Mutating a minibinder against an ArsR family regulator

The starting design is an 88-residue minibinder with three helices, set against an ArsR family transcriptional regulator from Halobacteriales, or possibly one domain of it.

Target: MLGGHGKVKILVALLSENDRDLNATEISRLADIDRTTFYEHIGDLREYGLVIETRTVGNSQMYRINRDSPAAEDLASMEWSLLDAIE

Starting design: SDKLKKIIKIAIKILKDLIPIVKKYVPTLSLREVNKEMRKVLMAFIDEREKENPDEDDEEEFIYLKAITVAFMLAEKIYDKLKKKLNQ

The predicted pose of the binder on its target:
Amino acid sequence: MLGGHGKVKILVALLSENDRDLNATEISRLADIDRTTFYEHIGDLREYGLVIETRTVGNSQMYRINRDSPAAEDLASMEWSLLDAIE
Amino acid sequence: SDKLKKIIKIAIKILKDLIPIVKKYVPTLSLREVNKEMRKVLMAFIDEREKENPDEDDEEEFIYLKAITVAFMLAEKIYDKLKKKLNQ
């Protein structure tokens, strides 16, 4: 299961904010979920290695996308000729 | 590995749905705004996949979530490249 839409919503919200880390409140608002749903799913996203904890600001844990993706880096280095062929 | 090949296959399938969004909006929207449009497409795709694969296990879920991440990152790179071309 994709956990309803909770995991995808969190993931895509963080992907959309690629230039900074975000706290649970910010992520929940961007993902259009409540904080209960956020906490239900954030652990799995961290366990999968898709989201990482960065720092604590006051009492707020900050999160961002784990951009260490060898698959994406390999495709980015090769894909322009492939994308031209597809289009 | 077999897992990586699955991730790449699914990522390319998702990317094919994202590229038209990038091409349509790169002349007029920022990356952040394009990301919001891509989110709408991804959510529709996820709804359809869940209907087709209700018994997905944790490994399949991981592969799929990773493929979404890879596809989204590639679409951002395509946005950047096309934006640079427009600014020439």
């Amino acid at each position: 299961m994709l956990g309803g839409h909770g995991k995808v919503k969190i993931l895509v919200a963080l992907l959309s904010e690629n230039d900074r880390d975000l706290n649970a409140t910010e992520i929940s608002r961007l993902a259009d979920i409540d904080r209960t749903t956020f906490y239900e799913h954030i652990g799995d996203l961290r366990e999968y290695g898709l989201v990482i904890e960065t720092r604590t600001v006051g009492n707020s844990q900050m999160y961002r996308i784990n951009r260490d993706s060898p698959a994406a880096e390999d495709l980015a280095s090769m894909e322009w000729s492939l994308l031209d062929a597809i289009e | 590995s077999d897992k990586l090949k699955k991730i790449i296959k699914i990522a390319i399938k998702i990317l094919k749905d994202l590229i038209p969004i990038v091409k349509k909006y790169v002349p007029t929207l920022s990356l952040r705004e394009v990301n919001k449009e891509m989110r709408k497409v991804l959510m529709a795709f996820i709804d359809e996949r869940e209907k087709e694969n209700p018994d997905e296990d944790d490994e399949e879920e991981f592969i799929y979530l990773k493929a979404i991440t890879v596809a989204f990152m590639l679409a951002e790179k395509i946005y950047d490249k096309l934006k640079k071309k427009l600014n020439q």

The binder's second helix lies along target Val8, Val12 and Ser16. Its third runs from target Tyr48 past Leu11 and Leu15 to Trp80, and its first meets the target's C-terminal region. All structures and outcomes here come from a prediction model, and real binding may differ.

Each variant is built on and compared with the baseline, the best design so far. Mutated residues always belong to the binder, and the partners they touch belong to the target.

1. What happens on mutating aspartate 58 to proline and leucine 65 to valine? Asp58 grazes target Tyr48, while Leu65 sits among Lys7, Val8, Leu11, Tyr48 and Leu50. Prediction: The pair is predicted to be harmless, and the baseline stays. The binder shifts, and Pro58 has no lasting partner. Val65 keeps Leu11, Tyr48 and Leu50, which may be enough nonpolar contact.

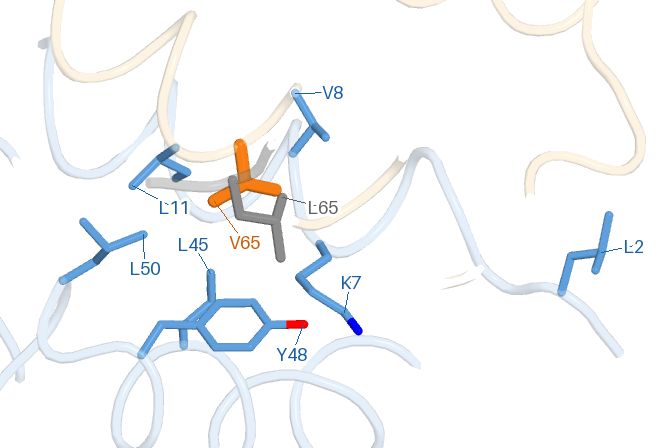
Leucine 65 to valine near target Leu11, Tyr48 and Leu50, with the old side chain gray, the new one orange and target residues blue. Only one of the repeated predictions is pictured each time, with dashes for its possible hydrogen bonds; only those that persist from model to model count as bonds in the text.

2. How does the design fare with glutamate 50 to alanine and lysine 81 to arginine? Glu50 skims target Gly4 and His5, and Lys81 rests against Trp80. Prediction: This is a predicted gain and becomes the baseline. Ala50 settles against His5, while Arg81 keeps Trp80 and adds salt bridges to Asp84 and Glu87. Arginine's broad charged group plausibly suits this acidic patch, though either mutation could be responsible.

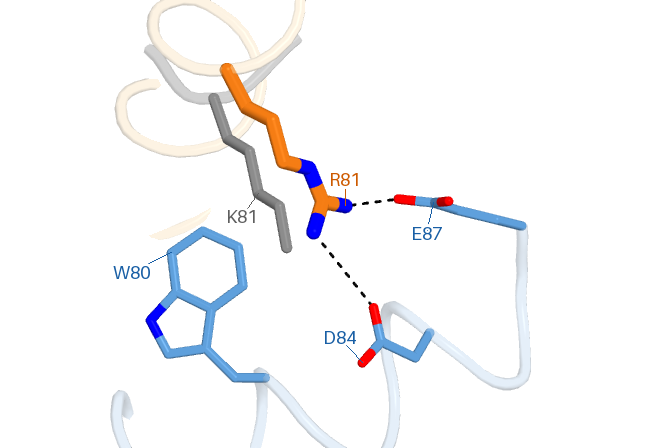
Lysine 81 to arginine, with target Trp80, Asp84 and Glu87.

3. What follows from lysine 77 to glutamate? Lys77 lies against target Trp80. Prediction: The variant is expected to be a much weaker binder and is dropped. Glu77 hardly reaches Trp80. Besides losing that packing, it probably brings an unfavorable negative charge near target Glu79 and Asp84.

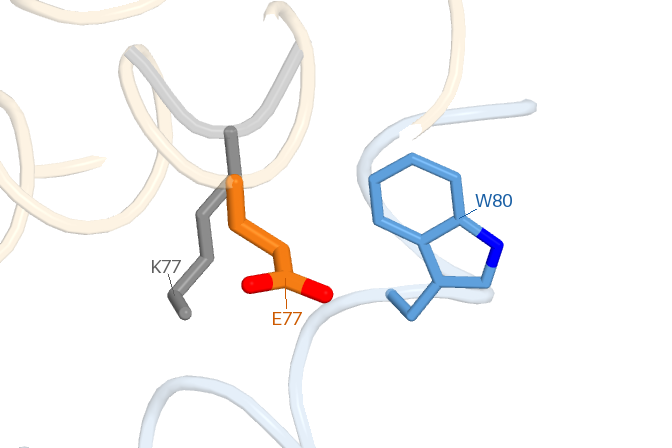
Lysine 77 to glutamate, with target Trp80.

4. What about leucine 65 to alanine with valine 70 to isoleucine? Leu65 fills a pocket of target Lys7, Val8, Leu11, Leu45, Tyr48 and Leu50, and Val70 touches Leu75. Prediction: Together they are predicted to weaken binding, so neither is kept. Ala65 only brushes the pocket, and Ile70 meets Ala71 instead of Leu75. An underfilled pocket is a likely cause, but Ile70 may contribute.

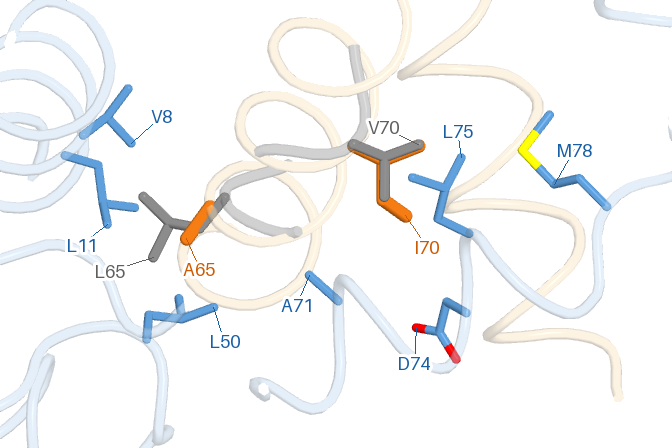
Leucine 65 to alanine and valine 70 to isoleucine, with target Val8, Leu11, Leu50, Ala71 and Leu75.

5. How do isoleucine 46 to serine and glutamate 76 to serine compare? Ile46 covers target His5, Val8, Lys9 and Val12, and Glu76 hydrogen-bonds to Asn18. Prediction: Predicted binding is essentially unchanged, and the baseline stands. Ser46 retains only Val8, and Ser76 has no consistent partner, suggesting that the lost contacts are dispensable.

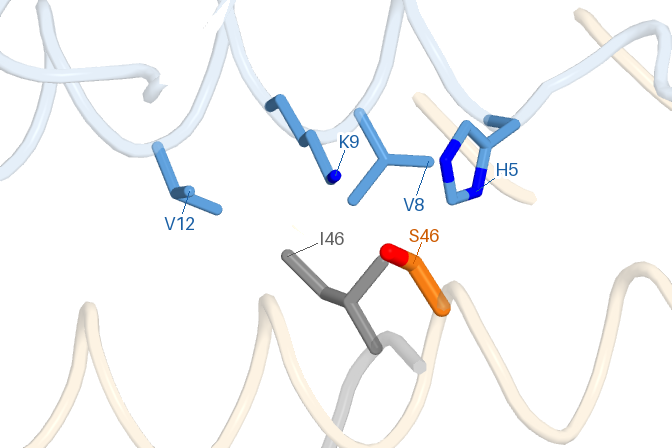
Isoleucine 46 to serine, with target His5, Val8, Lys9 and Val12.

6. What is the effect of valine 70 to alanine with isoleucine 78 to leucine? Val70 contacts target Leu75, and Ile78 contacts Leu83. Prediction: The result is a poorer predicted binder and is set aside. Leu78 still meets Leu83, but Ala70 nearly loses Leu75. The smaller side chain may leave a gap, although the pairing prevents firm blame.

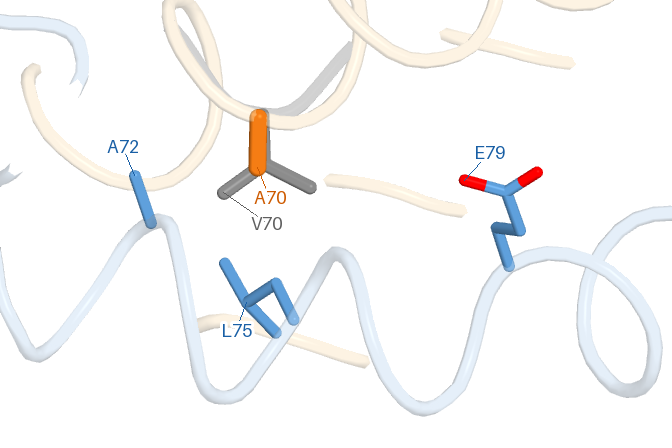
Valine 70 to alanine, with target Ala72, Leu75 and Glu79.

7. What comes of isoleucine 12 to tyrosine and phenylalanine 72 to leucine? Ile12 lightly touches target Ile86, and Phe72 lies over Leu15 and Ser16. Prediction: The combination is predicted to be neutral, leaving the baseline in place. The binder repositions, with Tyr12 against Leu82 and Leu72 holding only Leu15. Gained and lost contacts may cancel.

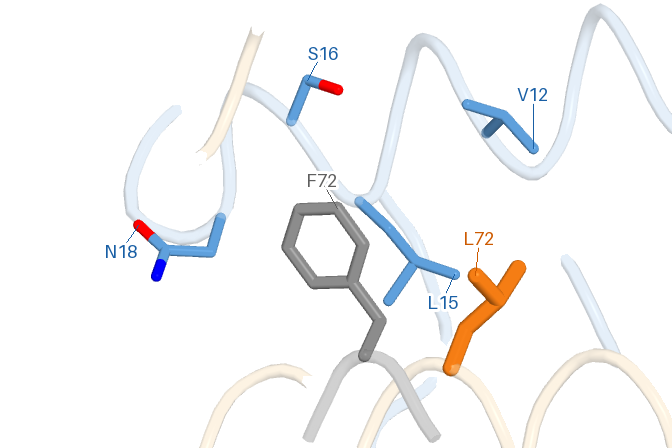
Phenylalanine 72 to leucine, with target Val12, Leu15, Ser16 and Asn18.

8. How does isoleucine 12 to lysine do? Ile12 again starts with only a faint contact to target Ile86. Prediction: This mutation is predicted to be harmless but is not adopted. Lys12 just grazes Leu82, so the position seems peripheral enough to accept a charge.

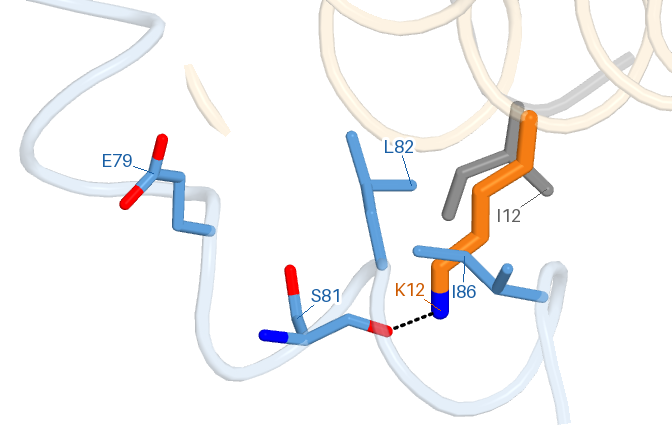
Isoleucine 12 to lysine, with target Leu82 and Ile86.

9. What results from leucine 65 to methionine with phenylalanine 72 to tyrosine? Leu65 occupies the pocket around target Leu11 and Tyr48, and Phe72 covers Leu15 and Ser16. Prediction: There is no clear predicted gain or loss, and the baseline remains. Both replacements keep the same partners, probably because methionine preserves nonpolar bulk and tyrosine preserves the ring.

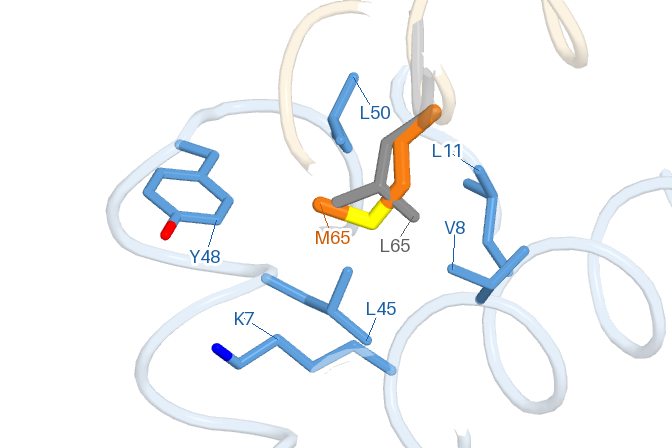
Leucine 65 to methionine, with target Lys7, Val8, Leu11, Leu45, Tyr48 and Leu50.

10. What does arginine 39 to asparagine do? Arg39 lies along target Val12 and Ser16, hydrogen-bonds to Ser16 and forms a salt bridge with Glu17. Prediction: The mutation is predicted to be very harmful and is discarded. Asn39 keeps only Val12, the binder shifts, and binder Leu42 and Met43 lose Val12. Arginine's length and polar tip probably help seat the second helix.

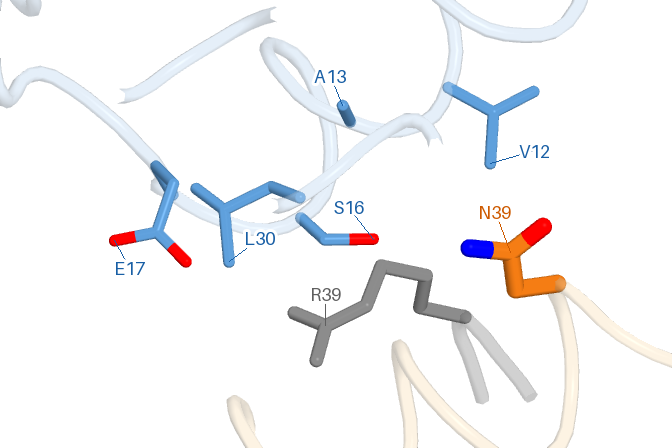
Arginine 39 to asparagine, with target Val12, Ser16 and Glu17.

11. What about phenylalanine 62 to valine? Phe62 leans on target Tyr48. Prediction: Binding is expected to stay about the same, and the baseline holds. Val62 still reaches Tyr48, so this contact apparently needs no aromatic ring.

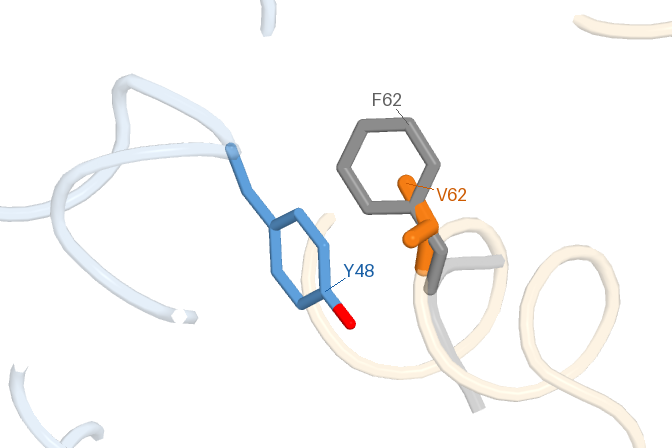
Phenylalanine 62 to valine, with target Tyr48.

12. How does threonine 69 to phenylalanine fare? Thr69 makes only glancing contact with target Leu11, Leu15 and Leu50. Prediction: The mutation is predicted to strengthen binding and joins the baseline. Phe69 nestles against Leu15, Ile65, Ala71 and Ala72. Its ring likely fills a nonpolar hollow that the small, polar threonine leaves open.

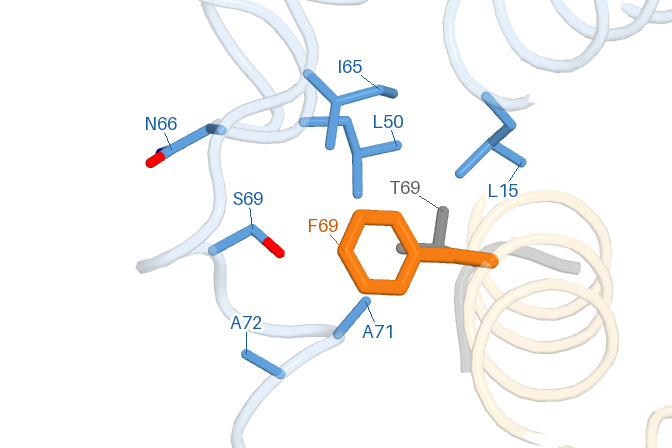
Threonine 69 to phenylalanine, with target Leu15, Leu50, Ile65, Ala71 and Ala72.

13. What follows from isoleucine 46 to threonine and phenylalanine 62 to lysine? Ile46 touches target Val8, Lys9 and Val12, and Phe62 touches Tyr48. Prediction: The pair is predicted to make little difference and is not carried forward. Thr46 meets His5 and Val8, while Lys62 keeps Tyr48, perhaps through its carbon chain. Both positions appear to tolerate polar residues.

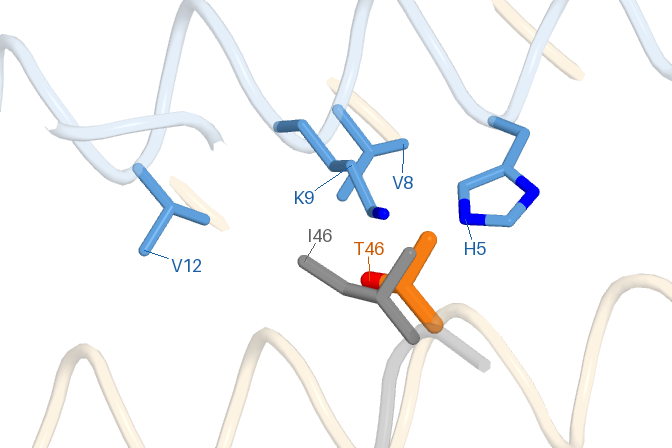
Isoleucine 46 to threonine, with target His5, Val8, Lys9 and Val12.

14. What happens with arginine 32 to alanine and valine 70 to phenylalanine? Arg32 forms salt bridges with target Glu17 and Asp19, though it also lies near the like-charged Arg20. Val70 contacts Asp74, Leu75 and Met78. Prediction: This is a predicted loss, so the baseline stays. Ala32 scarcely reaches Asp19, and Phe70 trades Met78 for Ala71. The missing salt bridges, the extra bulk or both could be the cause.

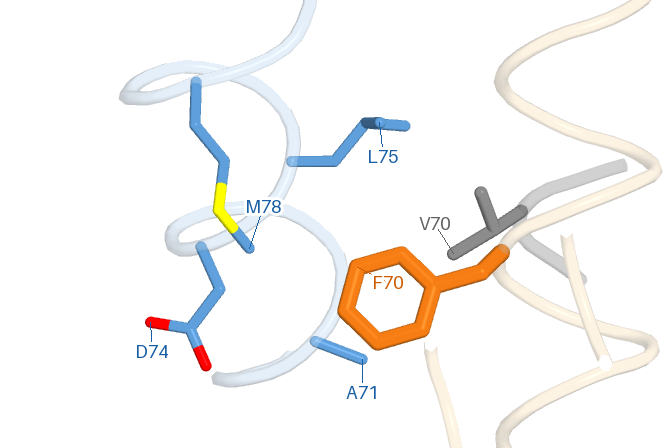
Valine 70 to phenylalanine, with target Ala71, Asp74, Leu75 and Met78.

15. What is the effect of leucine 4 to methionine with asparagine 35 to arginine? Leu4 rests on target Asp74, and Asn35 on Ser16. Prediction: The variant is expected to be a stronger binder and becomes the baseline. Arg35 keeps Ser16 and adds a hydrogen bond to Asn18 and a salt bridge to Asp19. Met4 meets Met78, and the first helix gains further contacts with Met78 and Leu82. Both the charge pairing and the nonpolar packing may help.

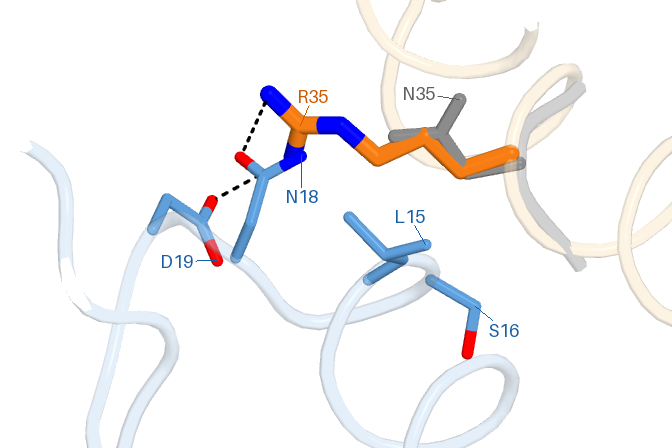
Asparagine 35 to arginine, with target Ser16, Asn18 and Asp19.

16. How do arginine 35 to threonine and glutamate 76 to tyrosine compare? Arg35 engages target Ser16, Asn18 and Asp19, and Glu76 hydrogen-bonds to Asn18. Prediction: The pair is predicted to be harmful and is not kept. Thr35 reaches only Ser16, hydrogen-bonding to its backbone, and Tyr76 lies against Asn18 without a hydrogen bond. Since variant 5 tolerates losing Glu76, the loss of Arg35 is the likelier cause, though tyrosine's bulk could matter.

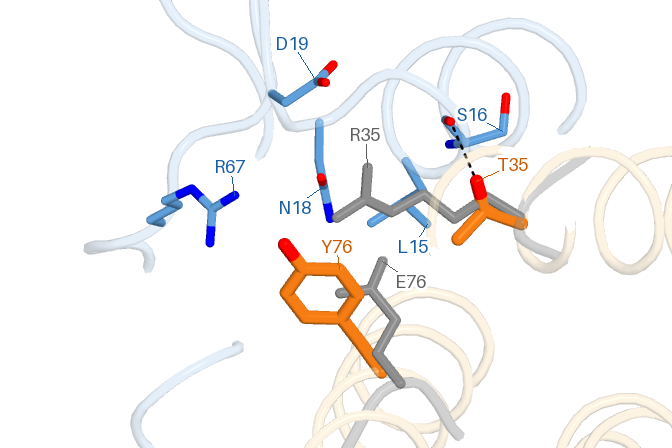
Arginine 35 to threonine and glutamate 76 to tyrosine, with target Ser16, Asn18 and Asp19.

The best design overall is variant 15, a far better predicted binder than the start, with a confidently modelled interface. It carries Met4, Arg35, Ala50, Phe69 and Arg81.

Final design: SDKMKKIIKIAIKILKDLIPIVKKYVPTLSLREVRKEMRKVLMAFIDERAKENPDEDDEEEFIYLKAIFVAFMLAEKIYDRLKKKLNQ

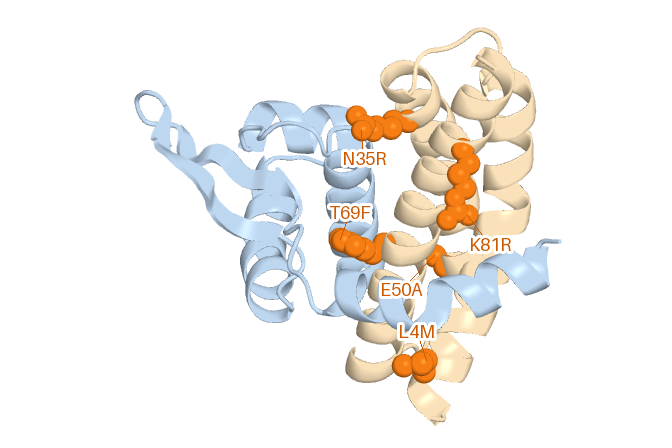
The final complex, with the target pale blue, the binder pale orange and side chains that differ from the start as orange spheres.

For this target, the predictions favor a well-filled nonpolar center. Binder position 69 benefits from phenylalanine against target Leu15, Ile65 and Ala72. Position 65 accepts leucine, methionine or valine near target Leu11 and Tyr48, whereas alanine looks risky. Valine is the safest choice at 70: all three replacements appear in poorer predicted binders, though never alone. Methionine at 4 accompanies wider first-helix packing against target Met78 and Leu82.

Around that center, the predictions favor long, positive side chains. Binder Arg39, Arg35 and Arg32 face the target stretch from Ser16 to Asp19, while Lys77 and Arg81 face the acidic C-terminal helix, both pairing with target Glu79 in the final model. The evidence is firmest at 39 and 77, where asparagine and glutamate, respectively, each bring a large predicted loss and are the clearest things to avoid. Binder positions 12, 46 and 62 tolerate varied side chains and appear to matter less.